Engineer: A methionine sits on a strand of our target, a bacterial YbjN domain-containing protein, with a 68-residue helical minibinder modelled against it.

The target is: MIDQLELFLSEEVSNPLDGVEDLLASQNWTFNRMNRDELLLEMRGTRGVYNMIFTWEESIGAMQFCCEFDLRLADQNYASACCTLNNMNNKLWLGHFDLDGESMTPCFRHTQLFRGLTQTSGADYLQDLIHVAIEQCDQNYAVFQMLSSVSVSPDSDSLSLALMPTLGSS

The starting binder is: MSAALDALEEVIDQIRVGEVRKRSKEKVERLRANPSRRELEELSVSVMRALYGDDGERQAREFFRRVS

Here is the predicted structure of the unmutated complex.
């Protein structure tokens, strides 16, 4: 029993990114294997173009997936965006949205722990993950697109500019 | 080493994908704290591959081969 437990606990987790590569190649998708631990691809959704990053962390046996929007949120909207992210995440079954304060680019992120499993990521799992990410990003794209714009109020510059040159002539 | 890392960080700033840029900068900071020529080469190759694909990797590997 102790020998079997020690063997199980010492079992190495293979790098799942080779399986990701095989899936993408089988679908004729273009990808960039940056190194042993990082793989990139660009995917077109119905609303936007997404950059997907698969990252392997061997020390903890986990693969992180990040699906980055093609949007930069307006700096002034950071606090509002954080509240919006919380509301979106409370409804999610899988994954979560987050926002990096420096890039101001939202992403959909999911981390899978592989320790203790006997096989690499299956094609069905990876296809489902990519599908969910695109679906979730497409469904929420308009909200993030709105947060990429500076709000304009009736007392703001856009209304004033539209009226000011006409009124100034009088 | 410090000058090389400064130059690499300027190249990293050209990466459009925010997650890749962020992770690459974290690796630069680890190299500043614990320098390693092997890790500098591997990071440089990865960064060039992120920017220019196979051509970037080839150029980076040729550079480090010539300076070794």
């Amino acid at each position: 029993m102790i020998d079997q437990l020690e063997l199980f606990l010492s079992e190495e987790v293979s790098n799942p990114l080779d399986g990701v590569e095989d899936l993408l190649a089988s679908q004729n998708w273009t990808f960039n294997r940056m190194n042993r631990d990082e793989l990139l691809l660009e995917m077109r959704g119905t609303r936007g173009v997404y950059n997907m990053i698969f990252t392997w962390e061997e020390s903890i046996g986990a693969m992180q997936f990040c699906c980055e929007f093609d949007l930069r949120l307006a700096d002034q909207n950071y606090a509002s965006a954080c509240c919006t992210l919380n509301n979106m995440n409370n409804k999610l079954w899988l994954g979560h949205f987050d926002l990096d304060g420096e890039s101001m680019t939202p992403c959909f992120r999911h981390t899978q722990l592989f320790r203790g499993l006997t096989q690499t990521s299956g094609a069905d799992y990876l296809q489902d993950l990519i599908h969910v990410a695109i679906e979730q990003c497409d469904q929420n794209y308009a909200v993030f697109q709105m947060l990429s714009s500076v709000s304009v109020s009736p007392d703001s510059d856009s209304l004033s500019l539209a009226l000011m040159p006409t009124l100034g002539s009088s | 080493m410090s000058a090389a890392l400064d130059a690499l960080e300027e190249v990293i700033d050209q990466i459009r994908v925010g997650e890749v840029r962020k992770r690459s900068k974290e690796k630069v900071e680890r190299l500043r704290a614990n320098p390693s020529r092997r890790e500098l080469e591997e990071l440089s190759v990865s960064v060039m591959r992120a920017l220019y694909g196979d051509d970037g990797e080839r150029q980076a590997r040729e550079f480090f081969r010539r300076v070794s």

How do they meet?

Analyst: Binder helix 3 lies over that methionine, Met34, while helix 2 and the preceding loop cross the target's sheet near Ile53, Glu38 and Glu68. The structures are computed, and so is every verdict on whether a mutation strengthens, weakens or maintains binding; nothing is measured.

Engineer: What does p.Gly18Ala do in binder helix 2?

Analyst: It scores above the start and becomes the baseline. Both residues make a backbone hydrogen bond to target Glu68, so the contacts don't explain the gain. Alanine favors a helix more than glycine does and may steady that backbone.

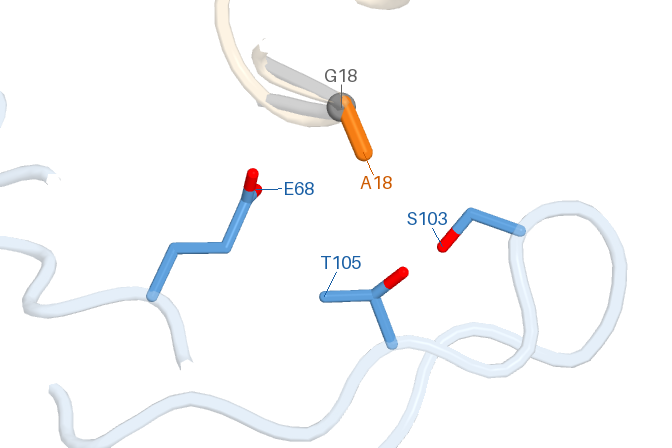
The mutation p.Gly18Ala near target Glu68, Ser103 and Thr105, with the old side chain gray, the new orange and target residues blue. These views use one predicted model apiece and draw its polar contacts as dashes; the description keeps to bonds found in a majority of the models.

Engineer: And p.Val20Ile, in the same helix?

Analyst: It scores level with the baseline, so valine stays. Valine packs against target Met34 and Leu40; isoleucine keeps Met34 and trades Leu40 for Ile53. One hydrophobic contact seems to substitute for another.

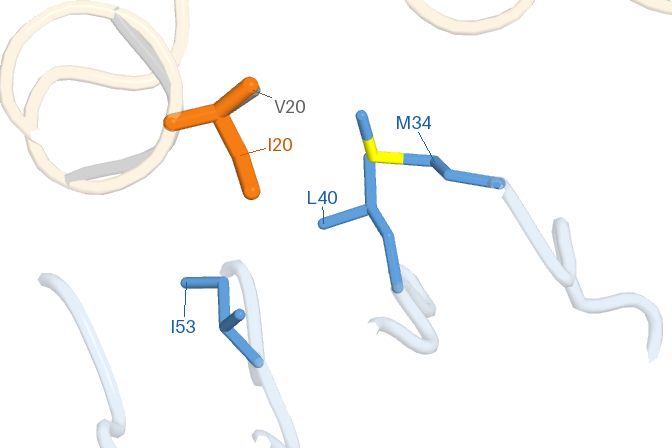
Binder p.Val20Ile beside target Met34, Leu40 and Ile53.

Engineer: How does p.Val17Thr/p.Glu19Leu/p.Ser46Leu/p.Arg49Pro fare?

Analyst: Far below the baseline. Thr17 loses target Asn51, Leu19 gives up Ile53 and the salt bridge to target Arg109, and Leu46 cannot hydrogen-bond to Asn35. Pro49 retains only a backbone bond to target Asn32 and may distort helix 3. The blame can't be apportioned.

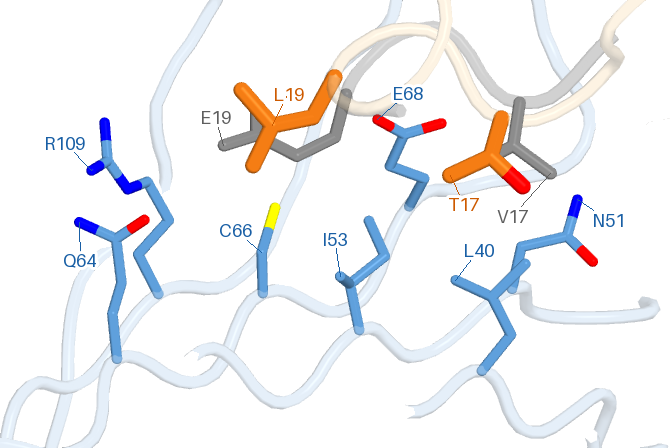
Binder p.Val17Thr/p.Glu19Leu with target Asn51, Ile53, Cys66 and Arg109.

Engineer: What about p.Arg16Phe/p.Glu19Ala/p.Lys22Val/p.Arg23His?

Analyst: That is expected to hurt badly, and no reliable pose emerges. It removes the side chains that form salt bridges with target Arg109, Asp100 and Glu38, a plausible cause, though there are no new contacts to inspect.

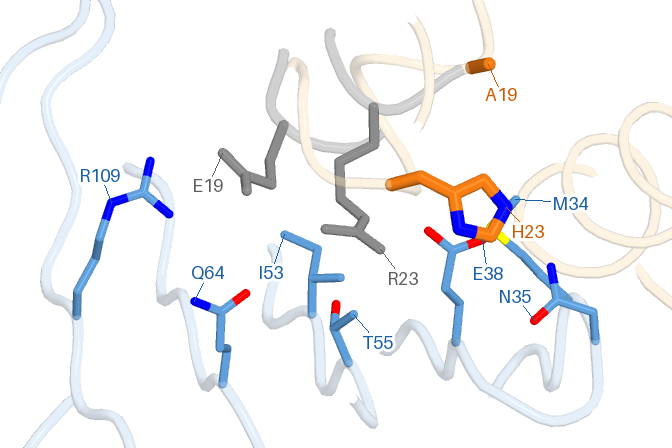
Binder p.Glu19Ala/p.Arg23His, laid onto the earlier pose, near target Glu38, Thr55 and Arg109.

Engineer: Suppose the step is p.Arg23His alone?

Analyst: It scores below the baseline. Histidine still rests against target Thr55, but the salt bridge with Glu38 becomes a hydrogen bond, and binder Lys22 loses target Asp100. A shorter, mostly neutral side chain probably suits Glu38 less well.

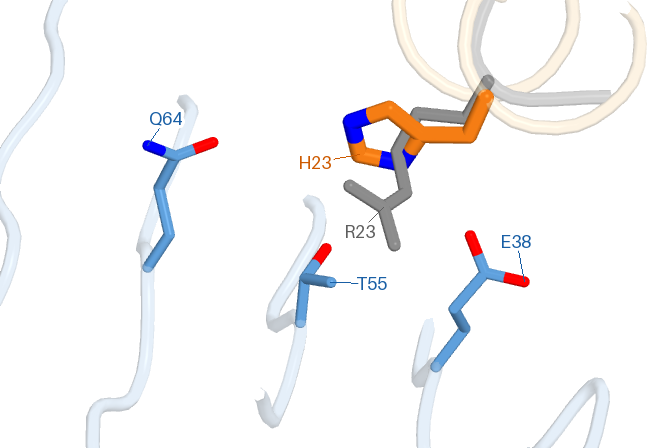
Binder p.Arg23His facing target Glu38, Thr55 and Gln64.

Engineer: What comes of p.Ser44Thr/p.Asp54Ala/p.Glu57Asp/p.Arg65Ala, spanning binder helices 3 and 4?

Analyst: The set is expected to help, and all four join Ala18 in the baseline. None touches the target steadily, before or after. Binder Arg49 shifts its side-chain hydrogen bonding from target Asn32 and the Arg33 backbone to the Met34 backbone. The benefit may be indirect, and no single mutation can be credited.

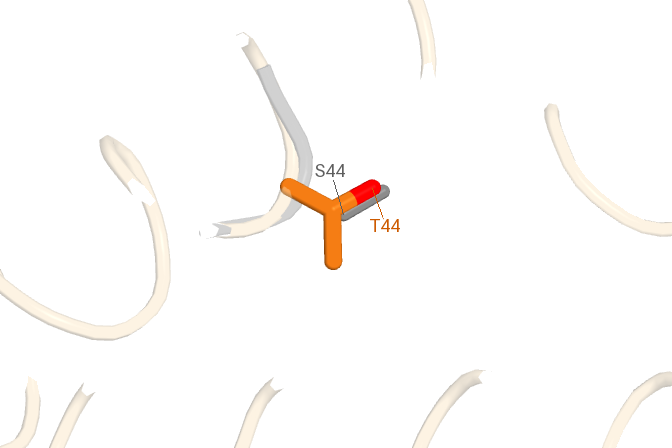
Binder p.Ser44Thr, with no target residue close enough to draw.

Engineer: Does p.Lys22Arg in helix 2 matter?

Analyst: Predicted binding is about unchanged, and lysine stays. Arginine loses the salt bridge to target Asp100 and approaches the like-charged Arg109, while binder Ser46 gains a bond to the Met34 backbone. The bridge may be dispensable.

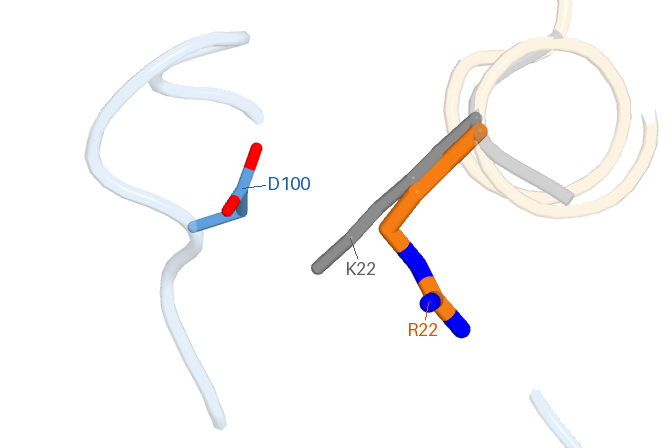
Binder p.Lys22Arg near target Asp100.

Engineer: And p.Ala50Asn in helix 3?

Analyst: It is expected to hurt. Asparagine still lies against target Met34, while binder Val20 loses Leu40. A larger, polar amide probably fits this hydrophobic spot less comfortably than a methyl group.

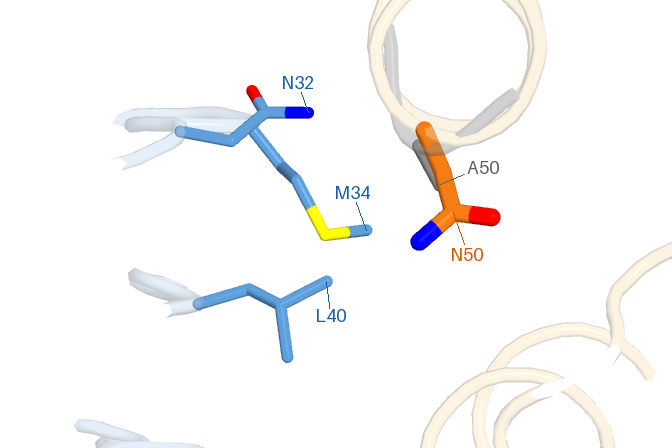
Binder p.Ala50Asn beside target Asn32, Met34 and Leu40.

Engineer: Where does p.Ser46His, a turn earlier, land?

Analyst: Far below the baseline. Serine touches target Met34 and Asn35 and hydrogen-bonds to the latter; histidine merely leans on Asn35. Binder Ala50 also loses Met34, suggesting that the ring pushes helix 3 off the strand.

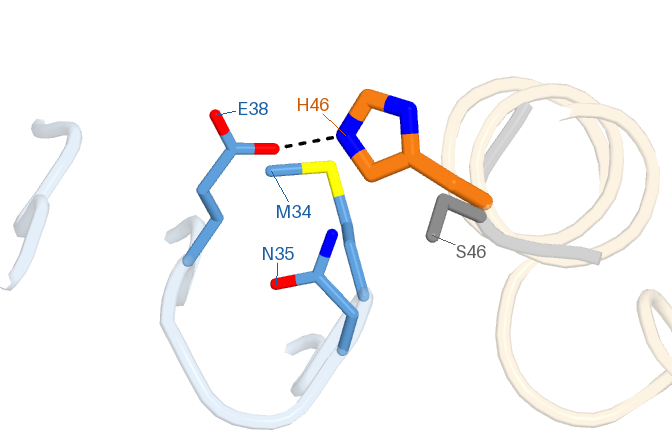
Binder p.Ser46His against target Met34, Asn35 and Glu38.

Engineer: What happens with p.Lys22Met/p.Arg23Gln/p.Arg49Glu/p.Ala50Leu?

Analyst: Together they are expected to hurt a great deal. Met22 and Gln23 cannot form salt bridges with target Asp100 and Glu38, although Gln23 hydrogen-bonds to Thr55. Glu49 has no lasting contact, Leu50 only grazes target Met34 and its neighbors, and binder Ser46 loses its bond to Asn35. Both helices suffer, so no one culprit stands out.

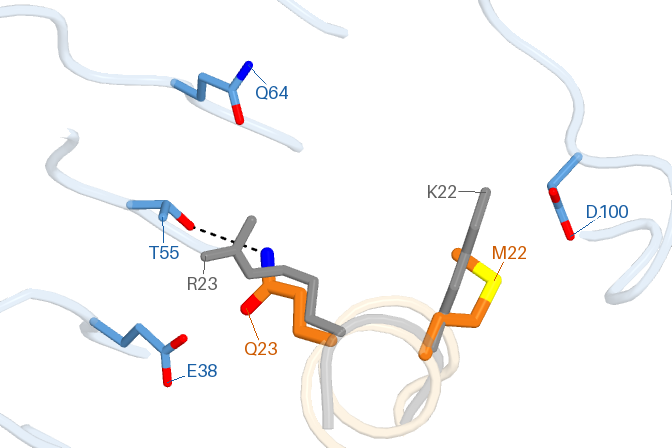
Binder p.Lys22Met/p.Arg23Gln with target Glu38, Thr55, Gln64 and Asp100.

Engineer: How about p.Ala4Lys/p.Ala18Gly/p.Lys27Arg/p.Gln59Arg?

Analyst: This scores below the baseline. Positions 4 and 59 stay clear of the target, and Arg27 only brushes target Glu38, where lysine makes a salt bridge. Gly18 keeps its backbone bond, but binder Glu19 slips off target Ile53 and Cys66. Undoing the earlier alanine gain plausibly contributes.

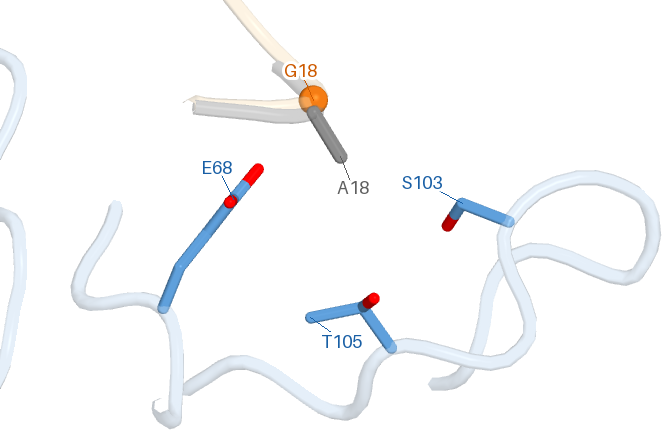
Binder p.Ala18Gly near target Glu68, Ser103 and Thr105.

Engineer: And p.Val17Ala/p.Glu19Met/p.Arg21His/p.Lys22Asn?

Analyst: It falls far below the baseline, and the binder cannot be placed with confidence. Shrinking Val17 may weaken packing on target Asn51 and Ile53, while Met19 and Asn22 lack the charges that pair with target Arg109 and Asp100. Binder Arg21 has only a marginal contact to lose.

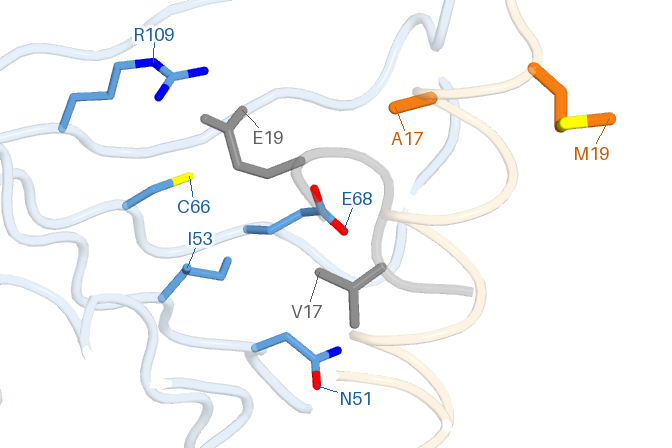
Binder p.Val17Ala/p.Glu19Met, laid onto the earlier pose, near target Asn51, Ile53, Cys66 and Arg109.

Engineer: What is the verdict on p.Val17His/p.Ala18Asp/p.Ser46Thr/p.Arg49His?

Analyst: It is expected to hurt severely, again without a trustworthy pose. Asp18 would bring negative charge beside target Glu68, and the other mutations alter residues that meet Ile53, Asn35 and Met34. Any of these could contribute.

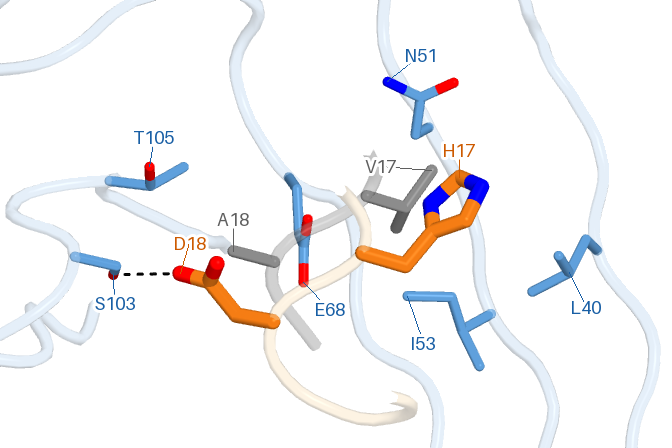
Binder p.Val17His/p.Ala18Asp with target Asn51, Ile53 and Glu68.

Engineer: What does p.Ser46Val do by itself?

Analyst: Valine scores below serine. It touches target Met34 and Asn35 but has no hydroxyl for the hydrogen bond, and binder Ala50 loses Met34, as with histidine. This position seems to need both small size and a hydrogen-bonding group.

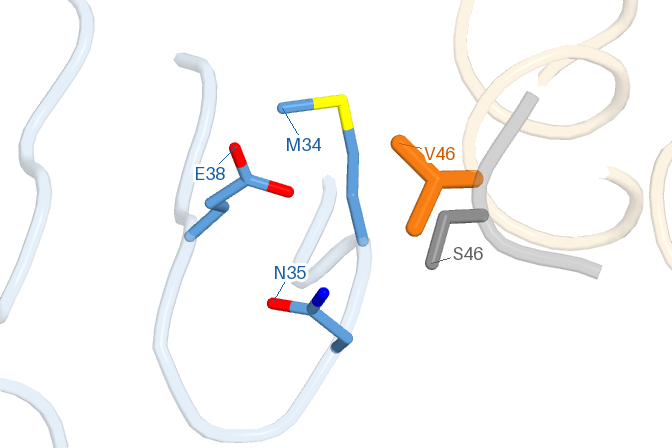
Binder p.Ser46Val beside target Met34, Asn35 and Glu38.

Engineer: And p.Lys27Arg alone, in helix 2?

Analyst: The two score alike, so lysine remains. Here arginine preserves the salt bridge with target Glu38, suggesting that either positive side chain serves. This mutation alone therefore doesn't account for the drop in the earlier combination.

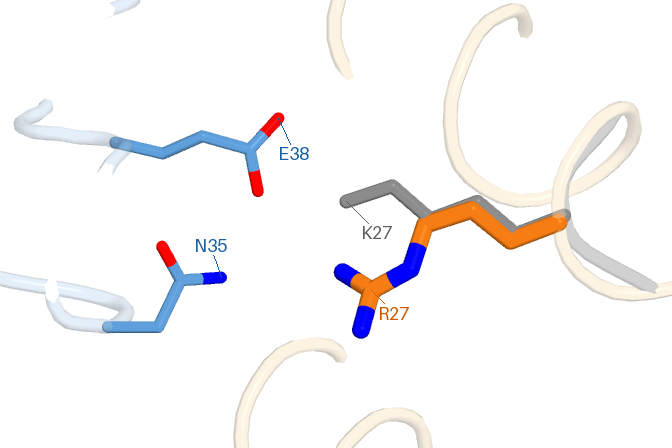
Binder p.Lys27Arg near target Asn35 and Glu38.

Engineer: How does p.Glu19Gln compare?

Analyst: It is expected neither to help nor to hurt, and isn't kept. Glutamine loses packing on target Ile53 and Cys66, but holds the backbone bond to Glu68 and hydrogen-bonds to Arg109. A neutral polar partner apparently suffices for that arginine.

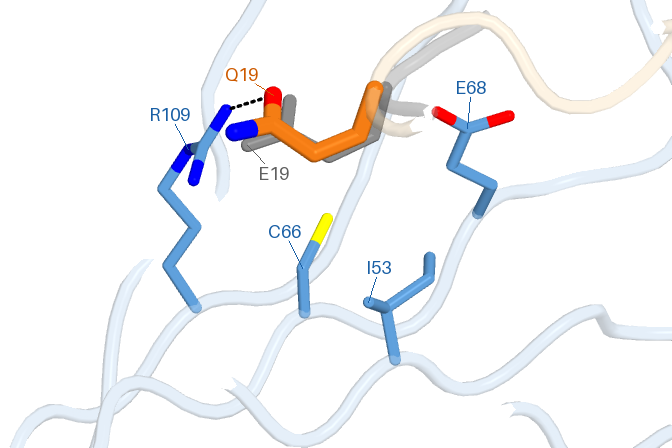
Binder p.Glu19Gln among target Ile53, Cys66, Glu68 and Arg109.

Engineer: What about p.Lys22Met alone?

Analyst: It is on a par with the baseline, which stands. Methionine rests against target Asp100 in place of the salt bridge. As with arginine here, losing that bridge has little predicted cost, perhaps because water competes for such ion pairs.

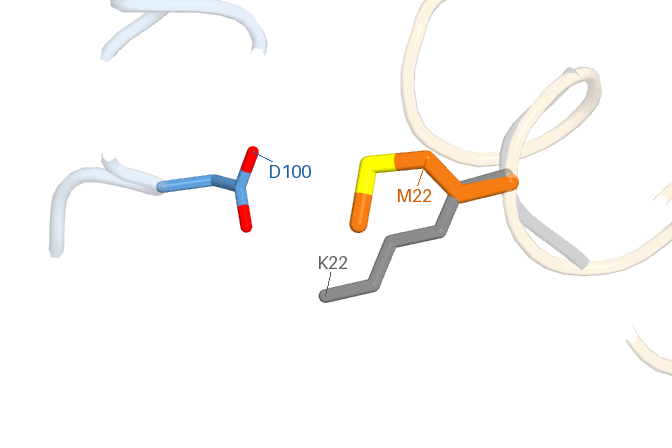
Binder p.Lys22Met next to target Asp100.

Engineer: Does p.Glu10Arg in helix 1 make a difference?

Analyst: No appreciable change is predicted, so glutamate stays. Neither side chain engages the target steadily, which probably explains why reversing the charge is tolerated.

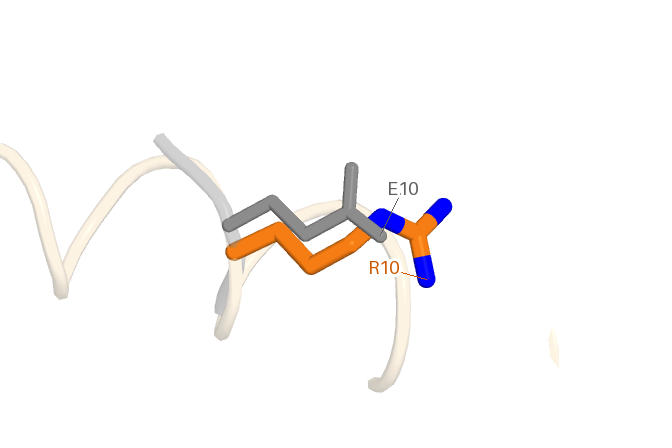
Binder p.Glu10Arg, with no target residue near enough to draw.

Engineer: And p.Glu19Asp?

Analyst: It scores about even and isn't carried forward. The shorter acid loses target Ile53 but retains Cys66, the backbone bond to Glu68 and the salt bridge with Arg109. Binder Val20 picks up Ile53, possibly compensating.

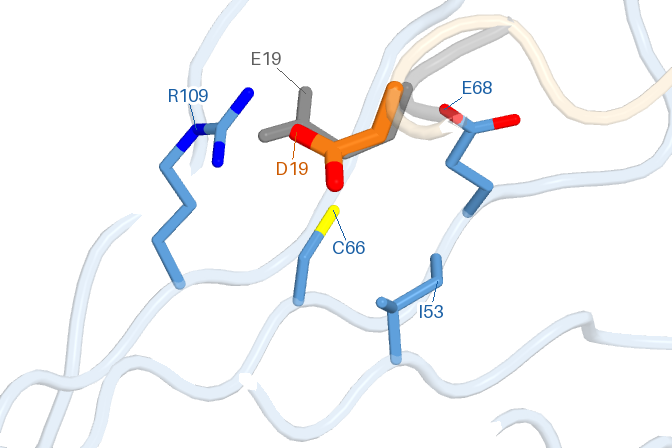
Binder p.Glu19Asp among target Ile53, Cys66, Glu68 and Arg109.

Engineer: Which design comes out best overall?

Analyst: The one carrying p.Gly18Ala/p.Ser44Thr/p.Asp54Ala/p.Glu57Asp/p.Arg65Ala. It scores far above the start, with a confidently predicted interface.

Its sequence is: MSAALDALEEVIDQIRVAEVRKRSKEKVERLRANPSRRELEELTVSVMRALYGADGDRQAREFFARVS

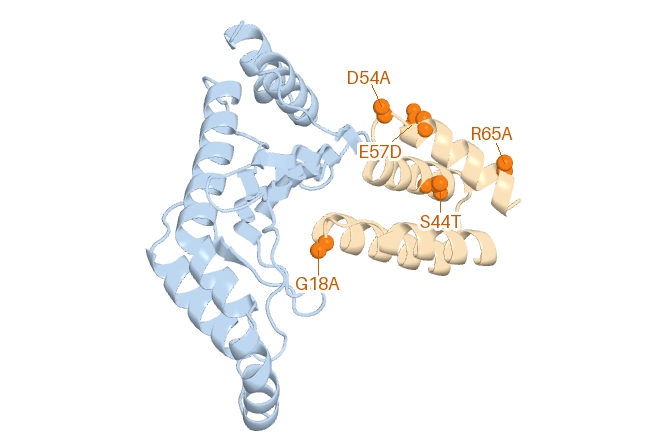
The whole final complex, target pale blue and binder pale orange, with side chains that differ from the start as orange spheres.

Engineer: So what does this target want from a binder?

Analyst: The predictions favor compact nonpolar residues over the target's Met34, Leu40 and Ile53: valine or isoleucine at binder position 20, alanine at 50, and probably valine at 17. Serine at 46 suits target Asn35. Arg49 holds the target strand at Asn32 and Met34, although it, like Val17, is only ever changed alongside other residues.

In helix 2, they favor alanine at 18, with the backbone there and at 19 bonding to target Glu68. Position 19 accepts glutamate, aspartate or glutamine opposite target Arg109. Target Glu38 is best met by arginine at 23 and either lysine or arginine at 27, while position 22 is more forgiving.

The models argue against glycine at 18, histidine at 23, larger residues at 46, asparagine at 50, and replacing several contact residues at once. Positions away from the target deserve attention too, since the predicted gains here come from a likely steadier helix and from mutations outside the interface.